Our target is very short patch repair endonuclease, a bacterial enzyme that nicks DNA at T:G mismatches. The site is mostly helical, a patch of nonpolar side chains with lysines and other polar residues alongside.

Here is the target: MDKVSSQQRSINMSKIKSKDTKPEKIVRSLLHALGYRFRLHRKTLPGTPDIILPKYKAVIFVNGCFWHGHDGCKRAAIPDTNKEFWERKISANKARDQKNIFDLEKLGYRCLVIWQCELKDKNLLIQRLLNFLTSNTI

And here is our starting binder, a nanobody: QLQLVESGGGLVQAGGSMRLSCAASGFSDISGMGWHRQAPGKQRELVAKIVYIYEKYDDSVKGRFTISRDNTKNTVYLQMNSLKVEDTAVYYCAARSLEDDEPYDYWGQGTQVTVSS

A model of the two together, with the target as the first chain:
């Protein structure tokens, strides 16, 4: 505990924006390293996708496992304290996520969701990214 | 504090082989490493890169050059076989890192490779 936790909280709050999270930066770095060009956080698109690849008519969301309710993931476990509140909050977030993806698909975008926990295995993550971006579009 | 050090360059006869090494120090997380080269009067161009399991080669070196990485040492190697005079250039090691909150490319000072006929 100590002064590091106070400084950490301040830094985390400045980095807990709707963009530029550490998971997002990792995915962006991998995309750059693979040679893809992309744009960030287009507010005119449903859900303000974290990463937009216009050449591929594609968007990528980088989701926190708890906040977005990653099924089957230990990071998504709901705490006993205020359990009913969190269950409602997470359910609402999941519904909003589904609506945003639907709206993006109606606009002709393909959507990929990368979960926070998937960042641990970079080989699998790269394969998911490459498979997604080299798939044919309609 | 972040440093890329190339070694292994020099003079070699056409048809010969050479191995370049690049050691990265001070990095906590490297997402990719690679080699670029610059011949006199030309722009720097990609030779080969490695991003975890992903490898990419310039067409002019496919089948002759092999990139590899020692994950425990943050060291990338370029094995160059069947060298041609056209491979003469300064070879630069590059690394992409998540240091400092941004993906950033880092470059070594370069090592000269000269292929004589």
């Amino acid at each position: 505990m100590d002064k590091v936790s106070s400084q950490q909280r301040s830094i985390n709050m400045s980095k807990i924006k709707s963009k530029d999270t550490k998971p997002e930066k990792i995915v962006r770095s991998l995309l750059h390293a693979l040679g893809y060009r992309f744009r960030l956080h287009r507010k005119t698109l449903p859900g303000t996708p974290d990463i937009i690849l216009p050449k591929y008519k594609a968007v990528i969301f980088v989701n926190g496992c708890f906040w977005h309710g990653h099924d089957g993931c230990k990071r998504a476990a709901i705490p006993d304290t205020n359990k009913e509140f969190w269950e409602r909050k997470i359910s609402a977030n999941k519904a909003r996520d589904q609506k945003n993806i639907f709206d993006l698909e109606k606009l002709g975008y393909r959507c990929l969701v990368i979960w926070q926990c998937e960042l641990k295995d970079k080989n699998l993550l790269i394969q998911r990214l490459l498979n997604f971006l080299t798939s044919n579009t309609i | 504090q972040l440093q890329l050090v190339e070694s292994g360059g020099g003079l070699v006869q056409a048809g010969g082989s050479m191995r370049l090494s690049c050691a990265a120090s001070g990095f906590s997380d490297i997402s990719g490493m690679g080699w670029h080269r610059q011949a006199p009067g030309k722009q720097r161009e990609l030779v080969a890169k490695i991003v975890y399991i992903y490898e990419k080669y310039d067409d002019s070196v496919k089948g002759r050059f092999t990139i590899s990485r020692d994950n425990t040492k943050n060291t990338v190697y370029l094995q160059m076989n069947s060298l041609k005079v056209e491979d003469t250039a300064v070879y630069y090691c590059a690394a992409r890192s998540l240091e400092d909150d941004e993906p950033y490319d880092y470059w070594g000072q370069g090592t000269q490779v000269t292929v004589s006929s």

Nothing here has been measured, and every structure and effect on binding is a model's prediction. Numbering runs sequentially along each chain, with no antibody scheme.

At the start, the binder's CDR2 lays V51, Y52 and Y54 over a surface that includes the target's L30, A33, L34 and I126. In CDR1, S31 hydrogen-bonds to target S29, while CDR3 reaches target K25, S29, H32 and A33. Each variant is built on the best design so far, the incumbent, and compared with it. Changes are always in the binder.

The binder with Y54M is predicted to underperform the incumbent by a wide margin. The tyrosine rests against target L34, and with methionine there is no reliable pose to inspect. A flexible chain may be a poor substitute for a broad ring here.

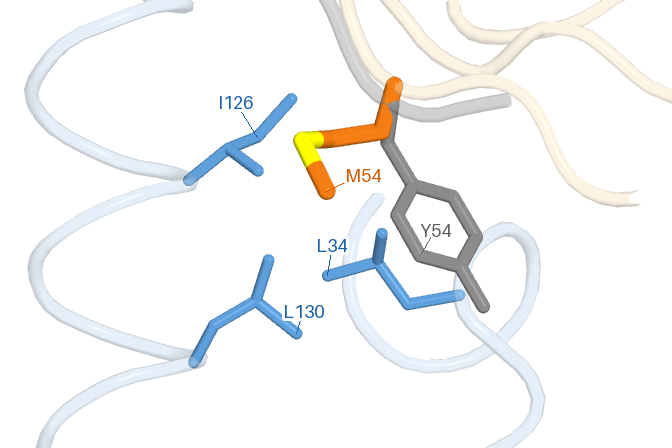
Y54M laid onto the earlier pose, with the old side chain gray, the new one orange, and target L34, I126 and L130 blue. The close-ups each come from a single predicted structure, whose polar contacts are dashed; the text counts only contacts that most of the models share.

Taken on its own, P103T appears to favor binding in the model, and this variant becomes the incumbent. The CDR3 proline only grazes target S29, and the threonine only grazes target H32, but the pose shifts. The backbones of binder S97 and E99 gain hydrogen bonds to target S29 and K25, and binder L98 moves from target S29 to L30. Binder R96 loses its hydrogen bond to target H32, and D101 its salt bridge to target K25. Removing proline may let the loop settle differently.

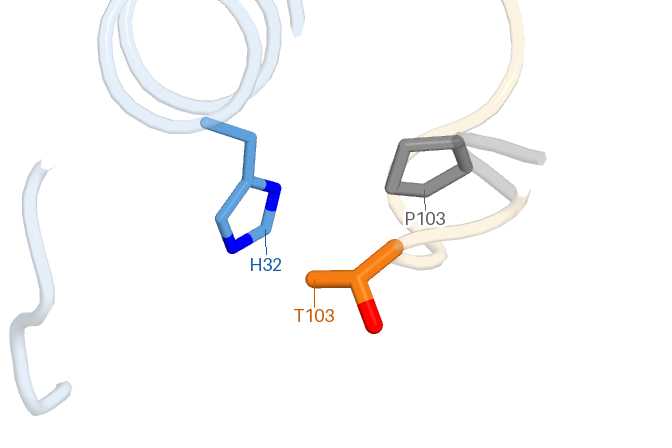
P103T beside target H32, with the old binder laid onto the new pose.

The predicted effect of R96V/L98E/D101E on binding is favorable, and we carry all three CDR3 changes forward. Valine keeps the arginine's contact with target H32 and A33 and adds S29. Position 98 leaves target L30 to lie against I26 and form a salt bridge with K122, while position 101 switches its salt bridge from target R28, its partner in the shifted pose, to K25. Binder S31 and K49 also gain contacts, though the recent backbone bonds from S97 and E99 disappear. Acids suit these lysines, but we cannot credit any single change.

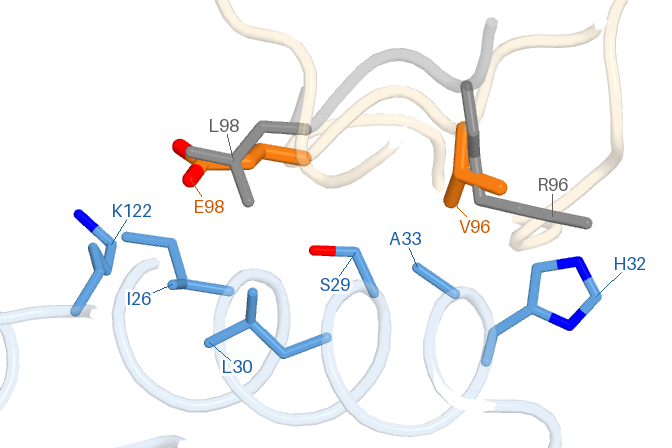
L98E and R96V among target I26, S29, L30, H32, A33 and K122.

Given Y54I/D105N, predicted binding drops steeply. In the incumbent, Y54 covers target L34 and L130, and D105 in CDR3 hydrogen-bonds to target H32. The variant cannot be placed with confidence. Losing the ring would fit what we saw with methionine, although losing the acid may also matter.

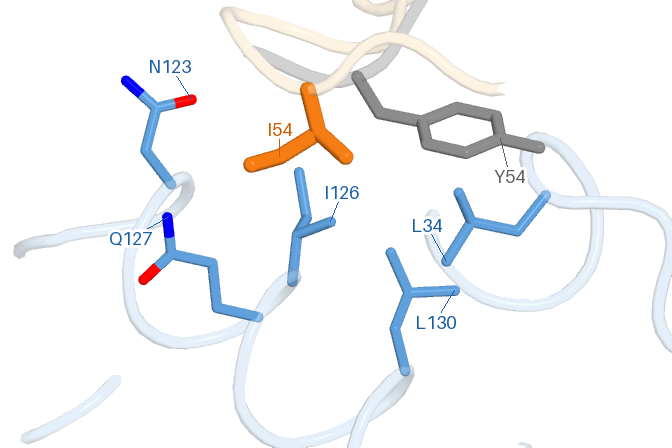
Y54I with target L34, N123, I126, Q127 and L130.

The binder with V96G is expected to bind less well than the incumbent. Valine sits against target S29, H32 and A33, whereas glycine holds no lasting contact. The pose moves, and despite new contacts elsewhere, binder E98 comes off target I26 and E101 loses target K25. A compact side chain at 96 probably helps seat the loop.

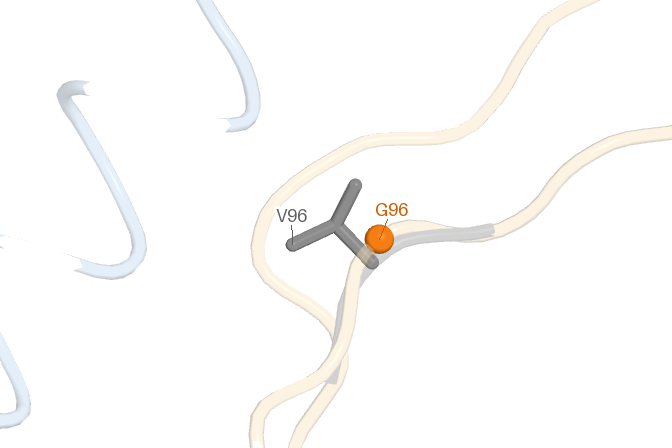
V96G, with the old binder laid onto the new pose and no target residue near enough to draw.

Taken together, Y52I/I53M/E98N appear to strongly disfavor binding in the model. Binder Y52 had spanned target L30, K122 and I126, I53 had met target N123 through packing and a backbone hydrogen bond, and E98 had paired with target K122. No dependable pose remains. A ring and a charge vanish together, so the cause stays open.

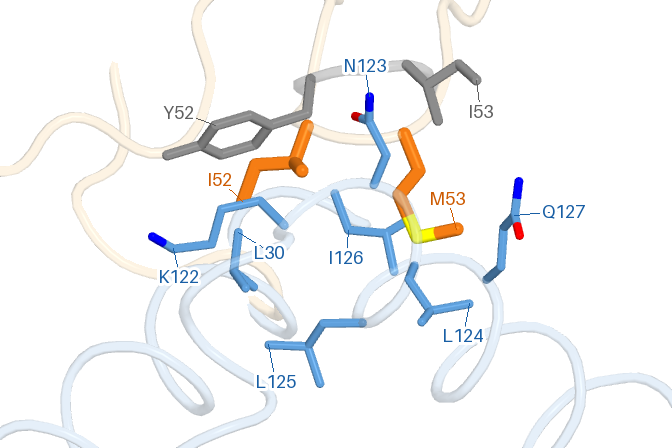
Y52I and I53M laid onto the earlier pose, near target L30 and K122 through Q127.

The computed effect of S31G/G32T/T103S on binding is severely detrimental. In the incumbent, S31 engages target S29 and L30, G32 just brushes target A33, and T103 lies against target R28 and H32. The model finds no convincing placement for the variant. Trimming side chains could cost packing, and threonine at binder position 32 could crowd the helix.

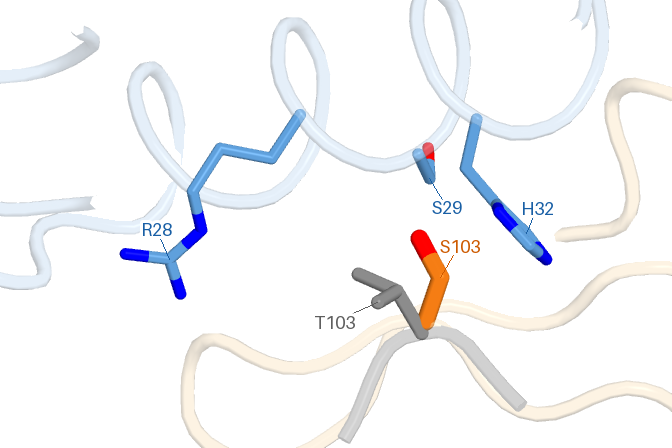
T103S laid onto the earlier pose, with target R28, S29 and H32.

With S31F/V51L, modelled binding falls sharply. Phenylalanine cannot supply the serine hydroxyl that suits target S29, and leucine reaches farther than the valine nestled against target A33 and L34. Both add bulk where the fit may already be close, but without a trustworthy pose, crowding is only an inference.

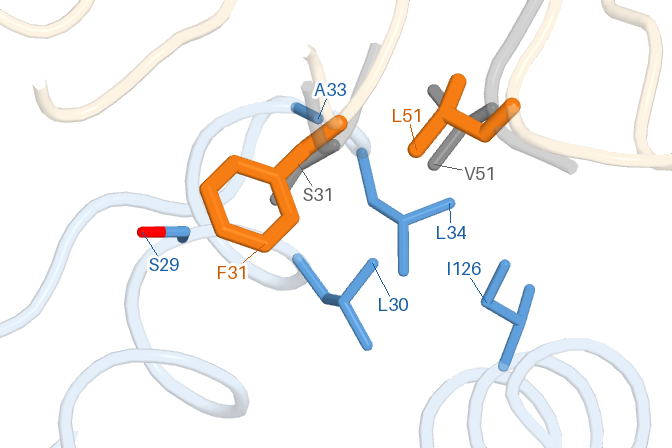
V51L and S31F with target S29, L30, A33, L34 and I126.

The binder with S31G alone is predicted to underperform the incumbent. Glycine gives up the hydrogen bond and packing at target S29 and scarcely reaches L30. As the pose shifts, binder S97 gains a backbone bond to target S29, but I53 loses its own to target N123. So serine seems useful, though the milder loss suggests that its removal was only part of the trouble with S31G/G32T/T103S.

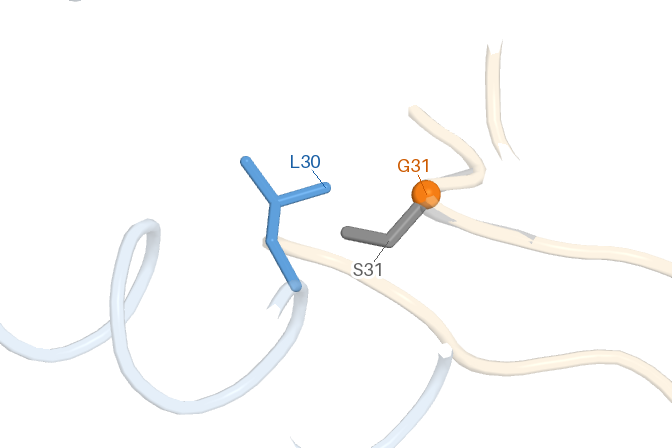
S31G near target L30, with the old binder laid onto the new pose.

By itself, G32H appears to weigh heavily against binding in the prediction. This CDR1 glycine makes only glancing contact with target A33, yet with histidine the binder has no credible pose. There may be no room for a side chain, or the loop may need glycine's backbone freedom. Either reading also fits the variant with threonine here.

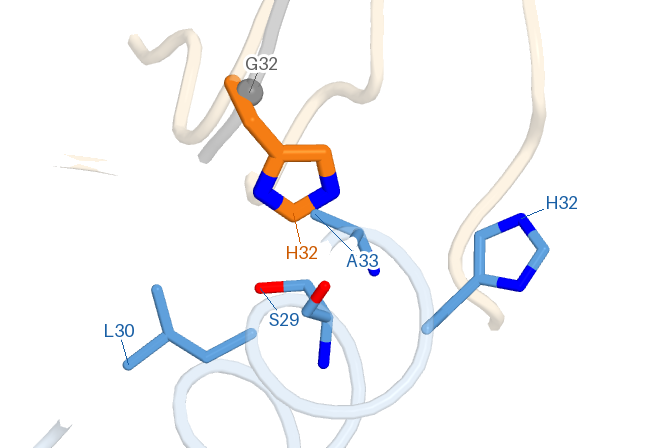
The binder's G32H laid onto the earlier pose, facing the target's S29, L30, H32 and A33.

The predicted effect of I53D/E98L on binding is strongly favorable, giving us a new incumbent. Aspartate keeps the isoleucine's packing and backbone bond with target N123 and adds a further hydrogen bond, as a carboxylate can with an amide. Position 98 returns to its starting leucine, giving up the salt bridge to target K122 and lying against K25 and I26. The pose shifts, with binder E102 now pairing with target K25 and D105 settling against target H32, while S31 and V96 lose some packing. Both new side chains suit their neighbors, and we cannot divide the credit.

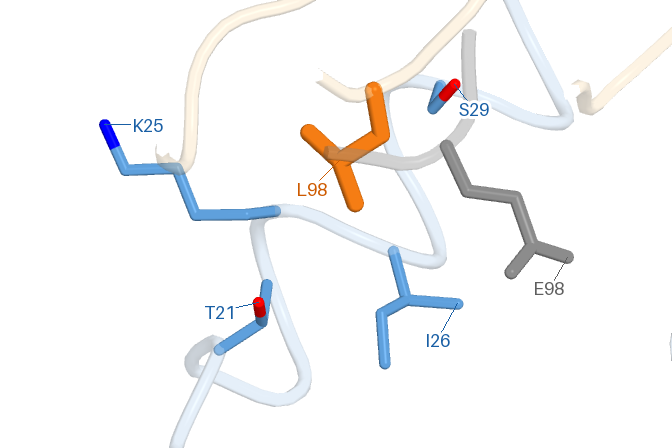
E98L with target T21, K25, I26 and S29, the old binder laid onto the new pose.

Given Y104H, predicted binding stays about level, so the incumbent stands. This CDR3 tyrosine only skims target S10, and histidine finds no steady partner. There seems to be little here to lose.

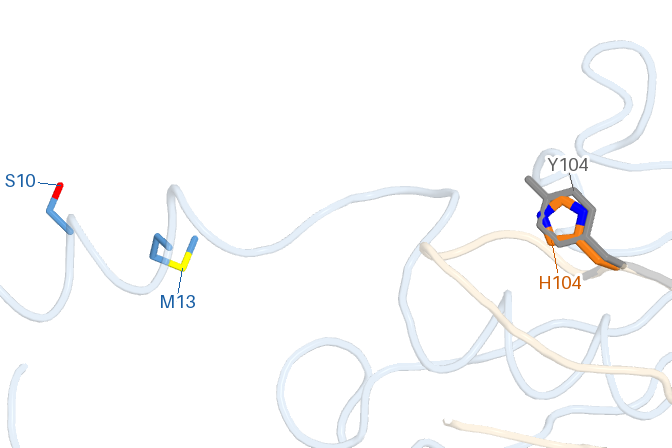
Y104H near target S10 and M13.

The binder with Y104F is expected to roughly match the incumbent, and is not kept. Phenylalanine likewise makes no persistent contact. The salt bridge from binder E102 to target K25 also goes, which suggests that this pairing is dispensable.

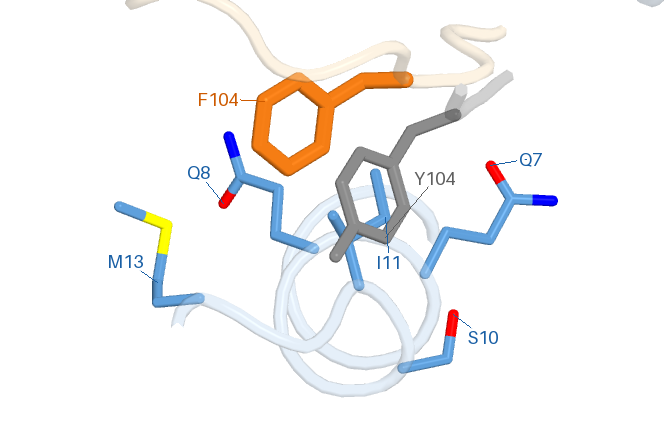
Y104F with target Q7, Q8, S10, I11 and M13.

As a pair, T103I/Y104K appear binding-neutral in the model, and the incumbent stays. Isoleucine keeps the threonine's contact with target S29 and H32 and extends to R28, while lysine has no stable partner. In the shifted pose, binder L98 gains target K22 and E102 loses target K25. These differences may be small, or may cancel.

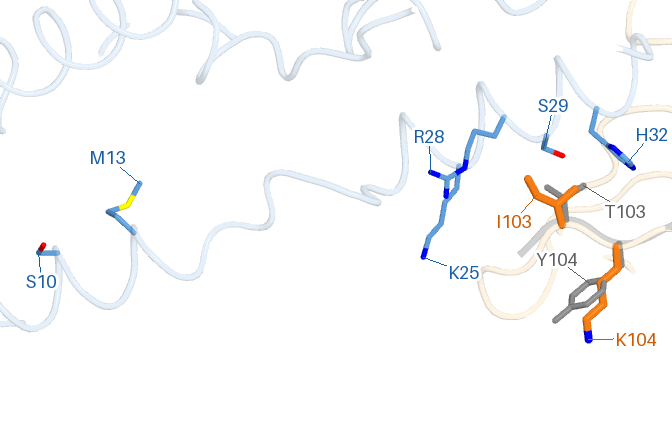
T103I and Y104K with target S10, M13, K25, R28, S29 and H32.

The computed effect of T103I alone on binding is about neutral, so we keep threonine. Again the pose shifts and isoleucine adds target R28 to S29 and H32. The contacts do not explain why the extra packing brings no benefit.

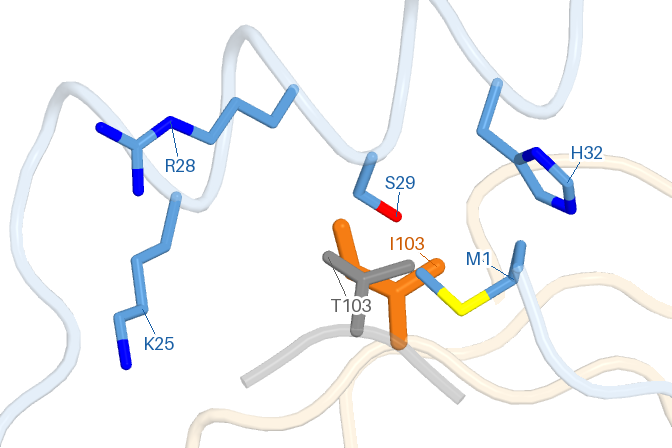
T103I with target M1, K25, R28, S29 and H32.

The best design overall is therefore the one formed by I53D/E98L. It differs from the start by I53D/R96V/D101E/P103T and is predicted to bind far better, with a confidently modelled interface.

Here is its sequence: QLQLVESGGGLVQAGGSMRLSCAASGFSDISGMGWHRQAPGKQRELVAKIVYDYEKYDDSVKGRFTISRDNTKNTVYLQMNSLKVEDTAVYYCAAVSLEDEETYDYWGQGTQVTVSS

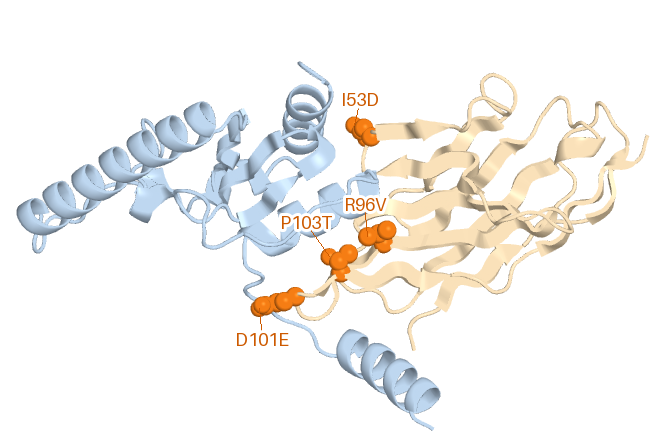
The whole final complex, target pale blue and binder pale orange, with side chains that differ from the start as orange spheres.

So what does this target want from a binder? The predictions favor a CDR2 that covers the nonpolar patch of target L30, A33, L34, I126 and L130, using a compact V51 and aromatic Y52 and Y54. Polar partners flank that core, with binder K49 bonding to the backbone of target A33 and L34, and D53 to target N123. In CDR1, they favor a small hydrogen-bonding serine at 31 and glycine at 32.

In CDR3, the favored design puts valine at 96 against target H32 and A33, and leucine at 98 against target K25 and I26. Acids at binder positions 101, 102 and 105 meet target S18, K25 and H32, though none is shown to be essential. Binder position 103 does better with threonine than proline and accepts isoleucine, while 104 tolerates varied side chains. The predictions argue against stripping binder positions 31 or 96 to glycine, adding bulk at 32, or giving up the ring at 54. Enlarging 31 or 51 and replacing Y52 also look risky, though those changes appear only in combinations.